Tuning a minibinder against a leucine-rich repeat protein

The target, from leucine-rich repeat and death domain-containing protein 1: MTQLKELDISNNAIREIPRNIGELRNLVSLHAYNNQISYLPPSLLSLNDLQQLNLSGNNLTALPSAIYNLFSLKEINFDDNPLLRPPMEICKGKQLYTIARYLQRADERDGLQHHS

The starting binder, 66 residues long: PSAEERARAFVRLVEAVARRLVTLRPSDLRGPTAVFELRDGGVNAEYLIVLDDAGELRVRVSFTDE

The predicted pose of the binder on its target:
């Protein structure tokens, strides 16, 4: 059992968030801005207590639709990423609900929900 | 080390830090702050652990080439 609430790995040359990040089950804040991260591991999406997620200044082109599972998020930042899905206009408000609704509707149009 | 080798070392070091943090308890710290280092392939990870007044742990990880 871990008591870790905040992890800051920002301002490094990291290309991936570790796949074991979900083992930090009680994490409230993850700051990973100004890196070279290009995708989010599935275990990140299991951090049900996560309230702050800062991934600005990375190499993300898309966000996973399952990001809406992070209902505890209060602050999310994807600024300065080459995002295509969702478009950056959707991310500027930094509201997870808006981002999640966009991705859910996009998946429904594309039929991607069938792949779980 | 090549850029690819450094990138892999960064991921391994963050994974190693995460594994150590899974079992860490506030009682394992001798004070409200502690600093640790891990090294892999010429890359150094320094991680600062802070125990706040509520008993919650916070960690910042920084990487350098030495």
């Amino acid at each position: 059992m871990t008591q870790l609430k905040e992890l800051d790995i920002s301002n490094n040359a990291i290309r991936e968030i570790p796949r074991n990040i979900g083992e930090l089950r009680n994490l409230v804040s993850l700051h990973a801005y100004n890196n070279q991260i290009s995708y989010l591991p599935p275990s990140l999406l299991s951090l049900n207590d996560l309230q702050q997620l800062n991934l600005s200044g990375n190499n993300l082109t898309a966000l996973p639709s399952a990001i809406y599972n992070l209902f505890s998020l209060k602050e999310i930042n994807f600024d300065d990423n080459p995002l295509l899905r969702p478009p950056m206009e959707i991310c500027k408000g930094k509201q997870l609900y808006t981002i999640a609704r966009y991705l859910q509707r996009a998946d429904e149009r594309d039929g991607l929900q069938h792949h779980s | 080390p090549s850029a690819e080798e450094r990138a892999r070392a960064f991921v391994r070091l963050v994974e190693a830090v995460a594994r150590r943090l899974v079992t860490l308890r506030p009682s394992d710290l001798r004070g409200p702050t502690a600093v640790f280092e891990l090294r892999d392939g010429g890359v150094n990870a320094e991680y600062l652990i802070v125990l706040d007044d509520a008993g919650e742990l916070r960690v910042r990880v920084s990487f350098t080439d030495e």

The site centres on the target's short E6–L7–D8 strand and the nearby loops. The binder's third strand pairs with it through backbone hydrogen bonds, while the binder's first helix lies across target L4, A13 through E16, and P18. All structures and outcomes here are computed, so treat them as plausible predictions that no measurement has checked. Each trial makes one swap in the binder and is compared with the baseline, the best design so far.

1. Binder L21, in the helix, rests against target L4. Does L21F push affinity up or down? Prediction: Down. The variant cannot be placed reliably on the target, so we can only suspect that a rigid ring fits less well than leucine.

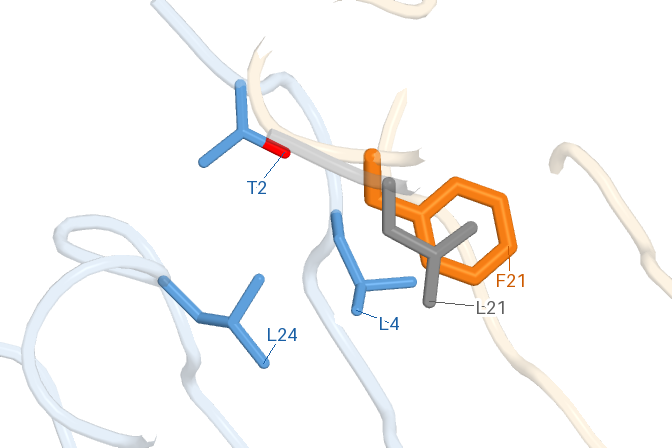
L21F laid onto the earlier pose, with the old side chain gray, the new one orange, and target T2, L4 and L24 blue. Dashes in these pictures mark polar contacts in a single prediction; only those that persist from model to model count as bonds in the text.

2. Binder S62, in the pairing strand, only grazes target N12. Is S62V expected to increase affinity? Prediction: No, a decrease is expected. Valine replaces a hydroxyl with nonpolar bulk, but without a dependable pose the cause stays open.

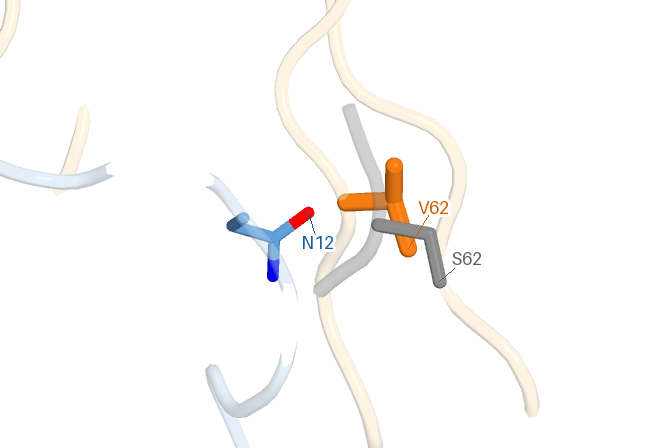
S62V beside target N12.

3. Binder L57 makes strand backbone bonds to target Q3 and K5 and touches Q3 and L4. How should L57I compare with the baseline? Prediction: Likely impaired. No clear binding arrangement emerges. Isoleucine branches closer to the backbone, so shape may matter here as well as hydrophobicity.

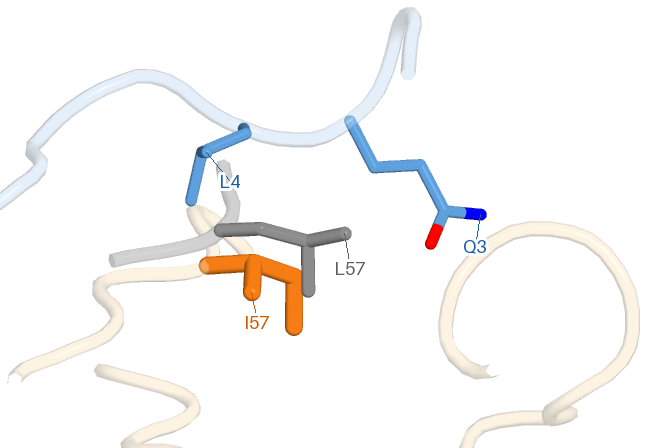
L57I with target Q3 and L4.

4. Binder F63, late in the strand, contacts target N12 and I14, and its backbone bonds to N12. Is F63L an improvement? Prediction: Yes, a large one, and it joins the baseline. Leucine keeps the N12 interactions and gives up I14. A smaller side chain may let the strand settle more comfortably, though the contacts alone do not explain the gain.

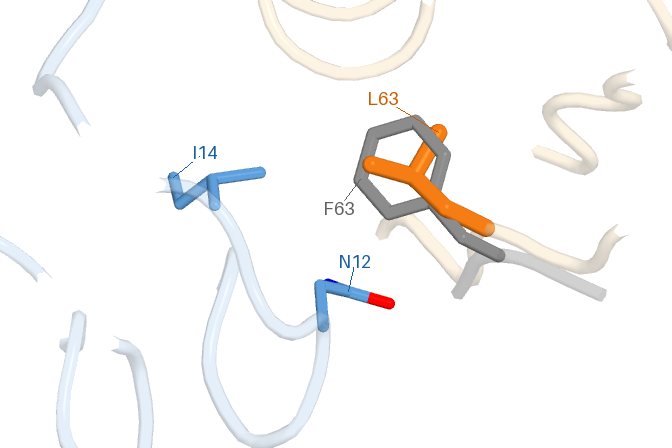
F63L with target N12 and I14.

5. In the new baseline, binder helix residue V22 shares a backbone hydrogen bond with target T2. Which way does V22Y move affinity? Prediction: Sharply down. Tyrosine bonds to target R25, and binder L57 now touches T2, but the helix loses its links to target T2, E16 and N20. Accommodating the ring probably disturbs the helix along its length.

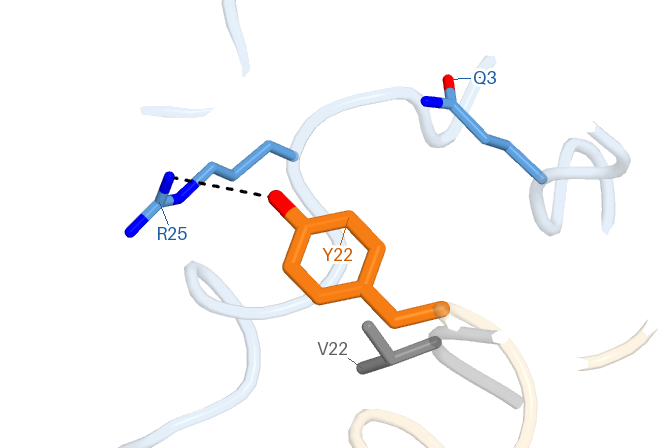
V22Y with target Q3 and R25, the old binder laid onto the new pose.

6. Start again from binder V22 and its bond to target T2. Should V22T raise affinity? Prediction: No, little change is expected, and valine stays. Threonine preserves that bond and touches target E23. Its similarity to valine in size may be why it is tolerated where tyrosine is not.

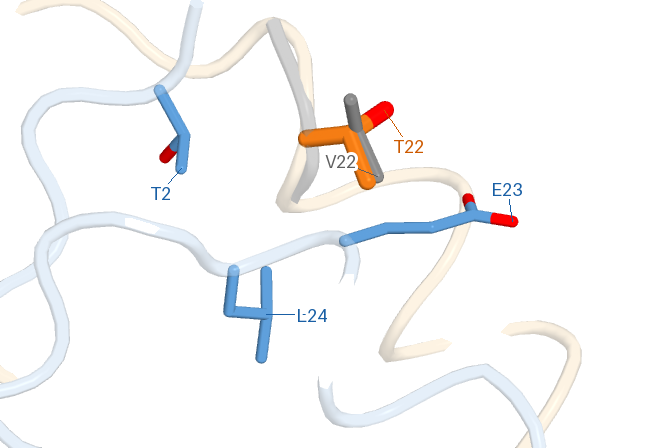
V22T with target T2, E23 and L24.

7. Binder R25 sits in a loop, just brushing target Q3. What outcome would you expect from R25S? Prediction: Likely comparable to the baseline, which keeps arginine. Serine makes equally faint contact, suggesting that this side chain contributes little.

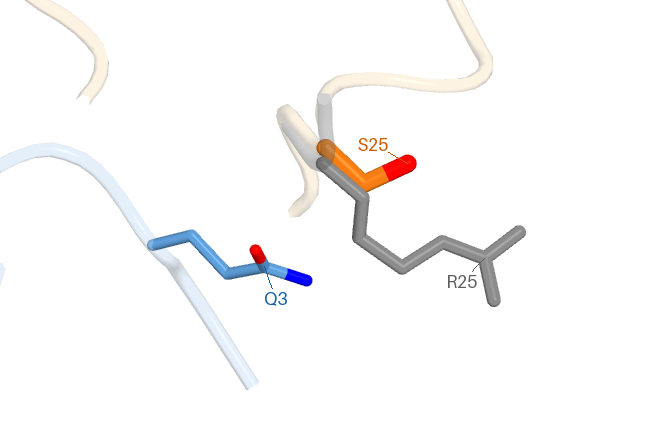
R25S near target Q3.

8. Binder A3, early in the helix, hardly reaches target R15. Would A3W improve on the baseline? Prediction: No, a step backward. Tryptophan lies against R15, and binder F10 picks up target I14. These added contacts do not account for the decline.

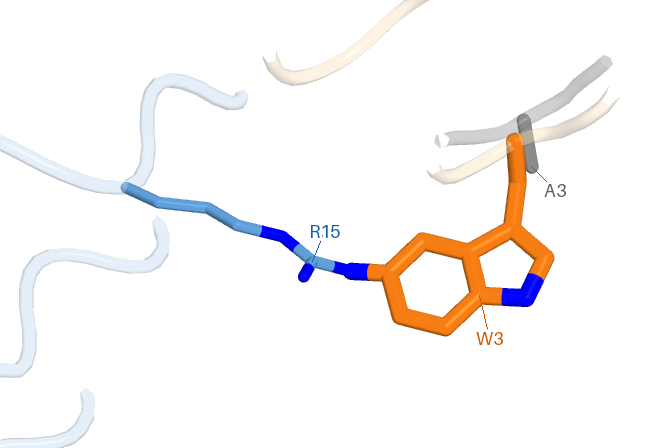
A3W beside target R15.

9. Binder A18 faces target N20 and L24 from the helix, touching them lightly. Does A18Y send affinity up or down? Prediction: Far down. Tyrosine reaches target L7, P18, I21 and L24, but the backbone hydrogen bond between binder E15 and target N20 disappears. The ring may act as a wedge where alanine allows a close approach.

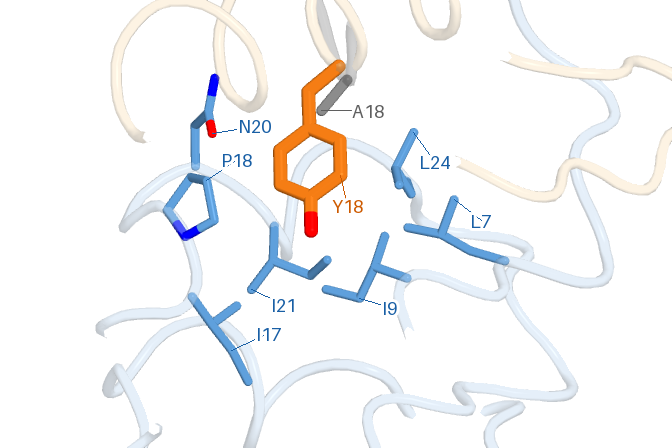
A18Y among target L7, I9, I17, P18, N20, I21 and L24.

10. Binder loop residue P26 leans on target Q3. Is tighter binding expected from P26H? Prediction: No, much weaker binding. Histidine hydrogen-bonds to Q3, while binder L21 loses its backbone bond to target T2. Proline's rigidity may help position the neighbouring end of the helix.

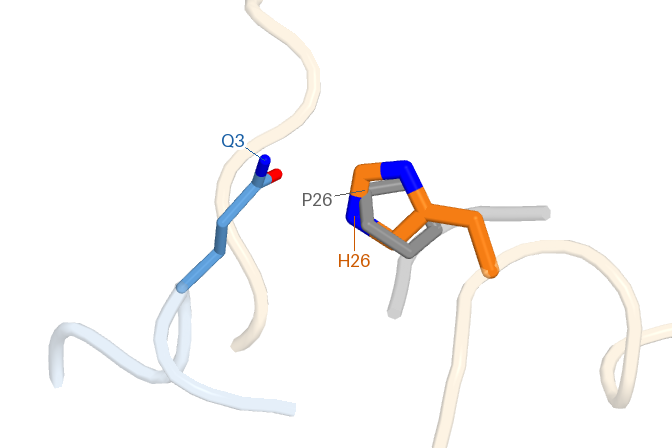
P26H beside target Q3.

11. Binder V61 sits against target I9 and makes strand backbone bonds to D8 and N12. How is V61L likely to fare? Prediction: About as well as the baseline, so valine remains. Leucine loses the I9 contact but keeps the backbone bonds, which may be the more important part.

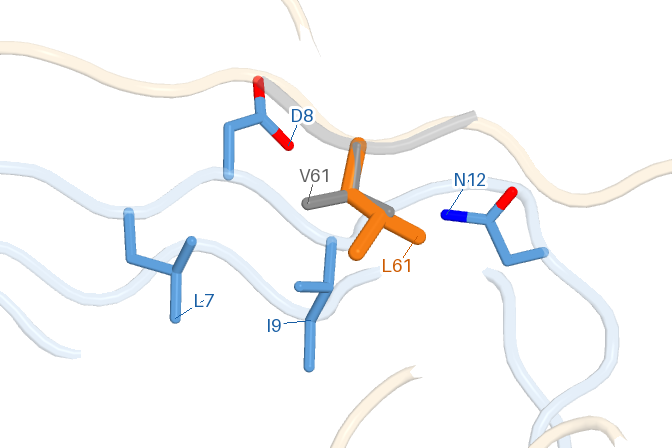
V61L with target L7, D8, I9 and N12.

12. Binder V11, midway along the helix, meets target E16. Is V11H a better design? Prediction: No, a large step backward. The variant has no trustworthy pose. A larger, more polar ring may not fit the space valine occupies.

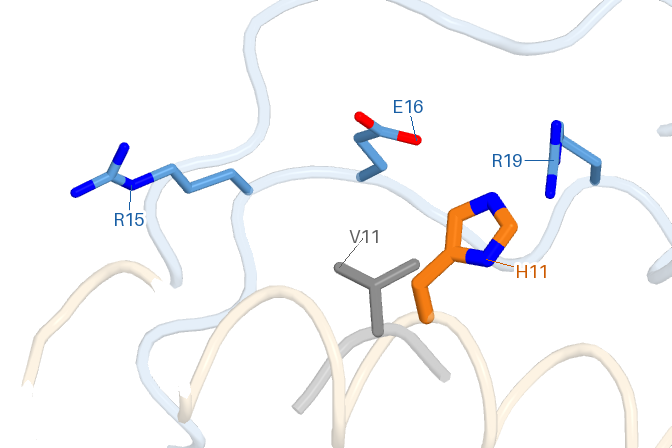
V11H laid onto the earlier pose, with target R15, E16 and R19.

13. Take binder V11 once more, against target E16. Which way does V11E push affinity? Prediction: Steeply down. The binder shifts, and E11 touches target P18 and forms a backbone hydrogen bond with N20. Binder E4 and A7 lose target R15, and binder E15 loses P18. Repulsion from target E16 may contribute, and both swaps here suggest a preference for a compact nonpolar residue.

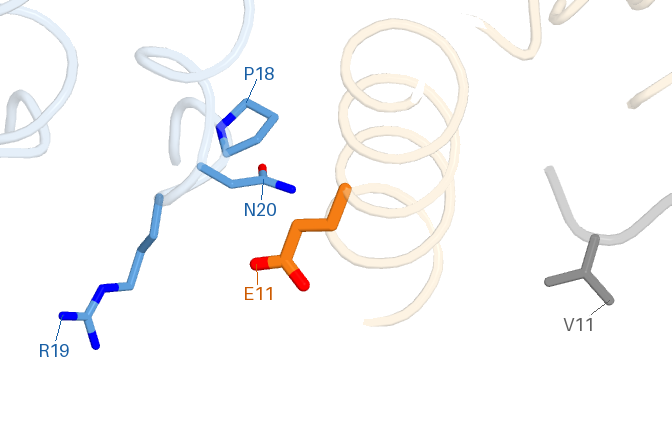
V11E with target P18, R19 and N20, the old binder laid onto the new pose.

14. Binder L21 touches target L4 and, in this baseline, has a backbone bond to T2. Should L21K increase affinity? Prediction: No, a large decrease is expected. No reliable pose is found. Charge probably suits this nonpolar contact poorly, and together with L21F this points to a need for both leucine's shape and its hydrophobicity.

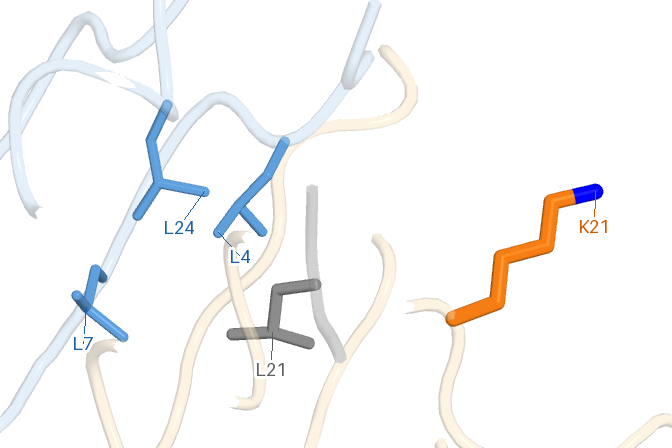
L21K laid onto the earlier pose, with target L4, L7 and L24.

15. Return to binder V61, which contacts target I9 between its bonds to D8 and N12. What do you expect of V61Y? Prediction: Likely much impaired. Its placement is uncertain, but a space that tolerates leucine may be too tight for tyrosine.

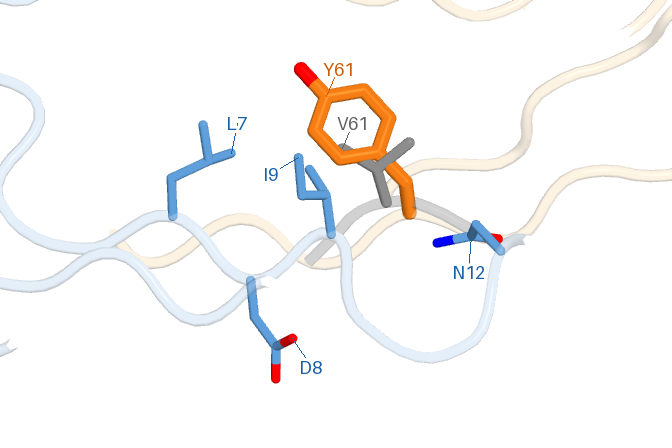
V61Y with target L7, D8, I9 and N12.

16. Binder helix residue A7 nestles against target R15. Does A7W improve on the baseline? Prediction: No, it falls far behind. The model gives no convincing complex. Tryptophan plausibly crowds a spot where a methyl group already reaches the target.

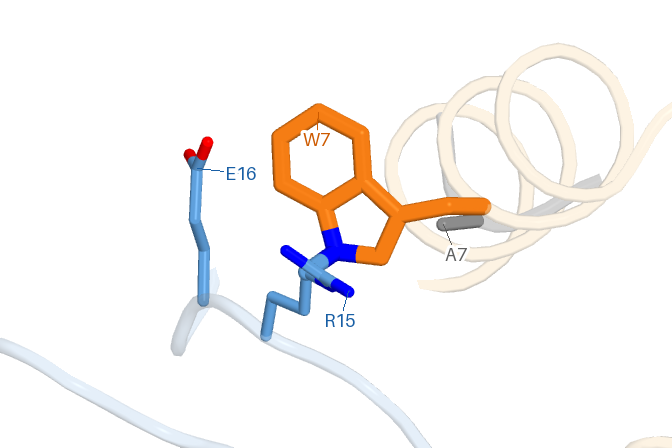
A7W with target R15 and E16.

17. Binder F10, in the helix, contacts target A13. Does F10R move affinity up or down? Prediction: Up, and the swap enters the baseline. Arginine keeps the A13 contact and hydrogen-bonds to the backbone of target N12. That bond may explain the gain, which comes even though binder E15 now lies near the like-charged target E16.

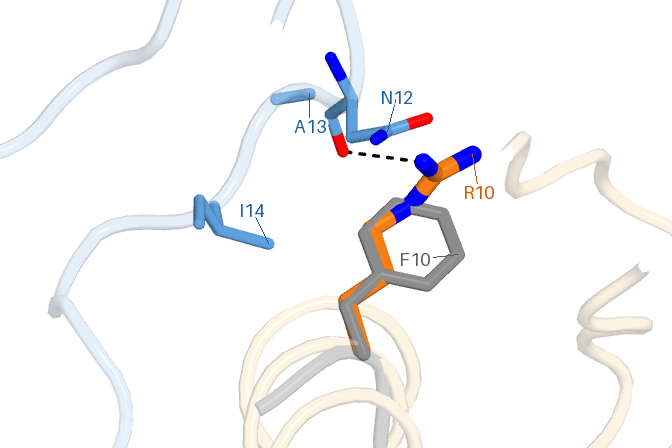
F10R with target N12, A13 and I14.

18. Binder strand residue R58 lies against target E6. Is R58H expected to increase affinity? Prediction: No, essentially no change, so arginine stays. Histidine still touches E6 and adds a hydrogen bond to it, suggesting that either polar side chain suits this acidic neighbour.

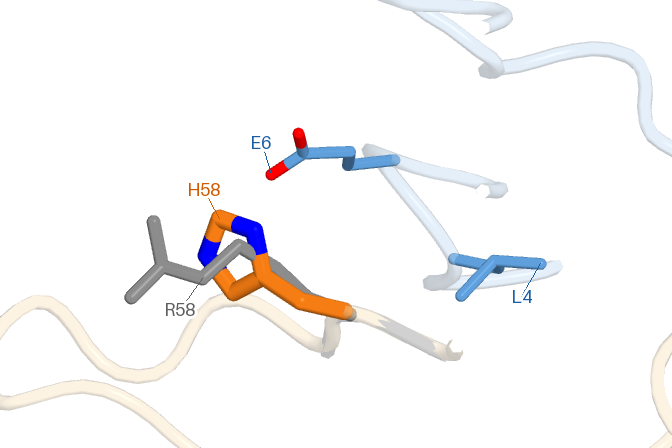
R58H with target L4 and E6.

The best design of the series carries F63L and F10R, and it is predicted to bind far better than the start, with a confidently modelled interface: PSAEERARARVRLVEAVARRLVTLRPSDLRGPTAVFELRDGGVNAEYLIVLDDAGELRVRVSLTDE

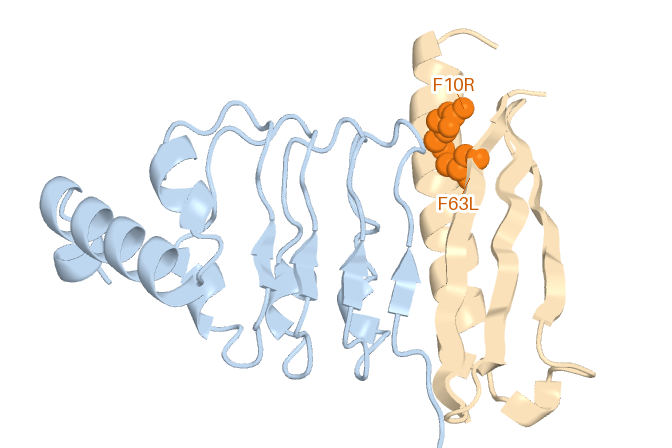
The whole final complex, with the target pale blue, the binder pale orange, and the changed side chains R10 and L63 as orange spheres.

What does this target want from a binder? The predictions favor a strand whose backbone, at binder positions 57, 59, 61 and 63, bonds to target K5, E6, D8 and N12. These positions carry aliphatic side chains: leucine over isoleucine at 57, the untested valine at 59, valine or leucine at 61, and leucine over phenylalanine at 63. Between them, arginine or histidine at 58 faces target E6, binder R60 forms a salt bridge with target D8, and serine is preferred to valine at 62.

Along the binder's helix, they favor alanine at 3, 7 and 18, valine at 11, leucine at 21 against target L4, and valine or threonine at 22, with proline at 26 in the following loop. Arginine at 10 reaches the target's N12 backbone, binder E4 pairs with target R15, and binder V14 covers target I9 and P18. Above all, the predictions argue against bulky rings at close-fitting positions and against charge at 11 or 21, since a new contact can come at the cost of those that seat the helix.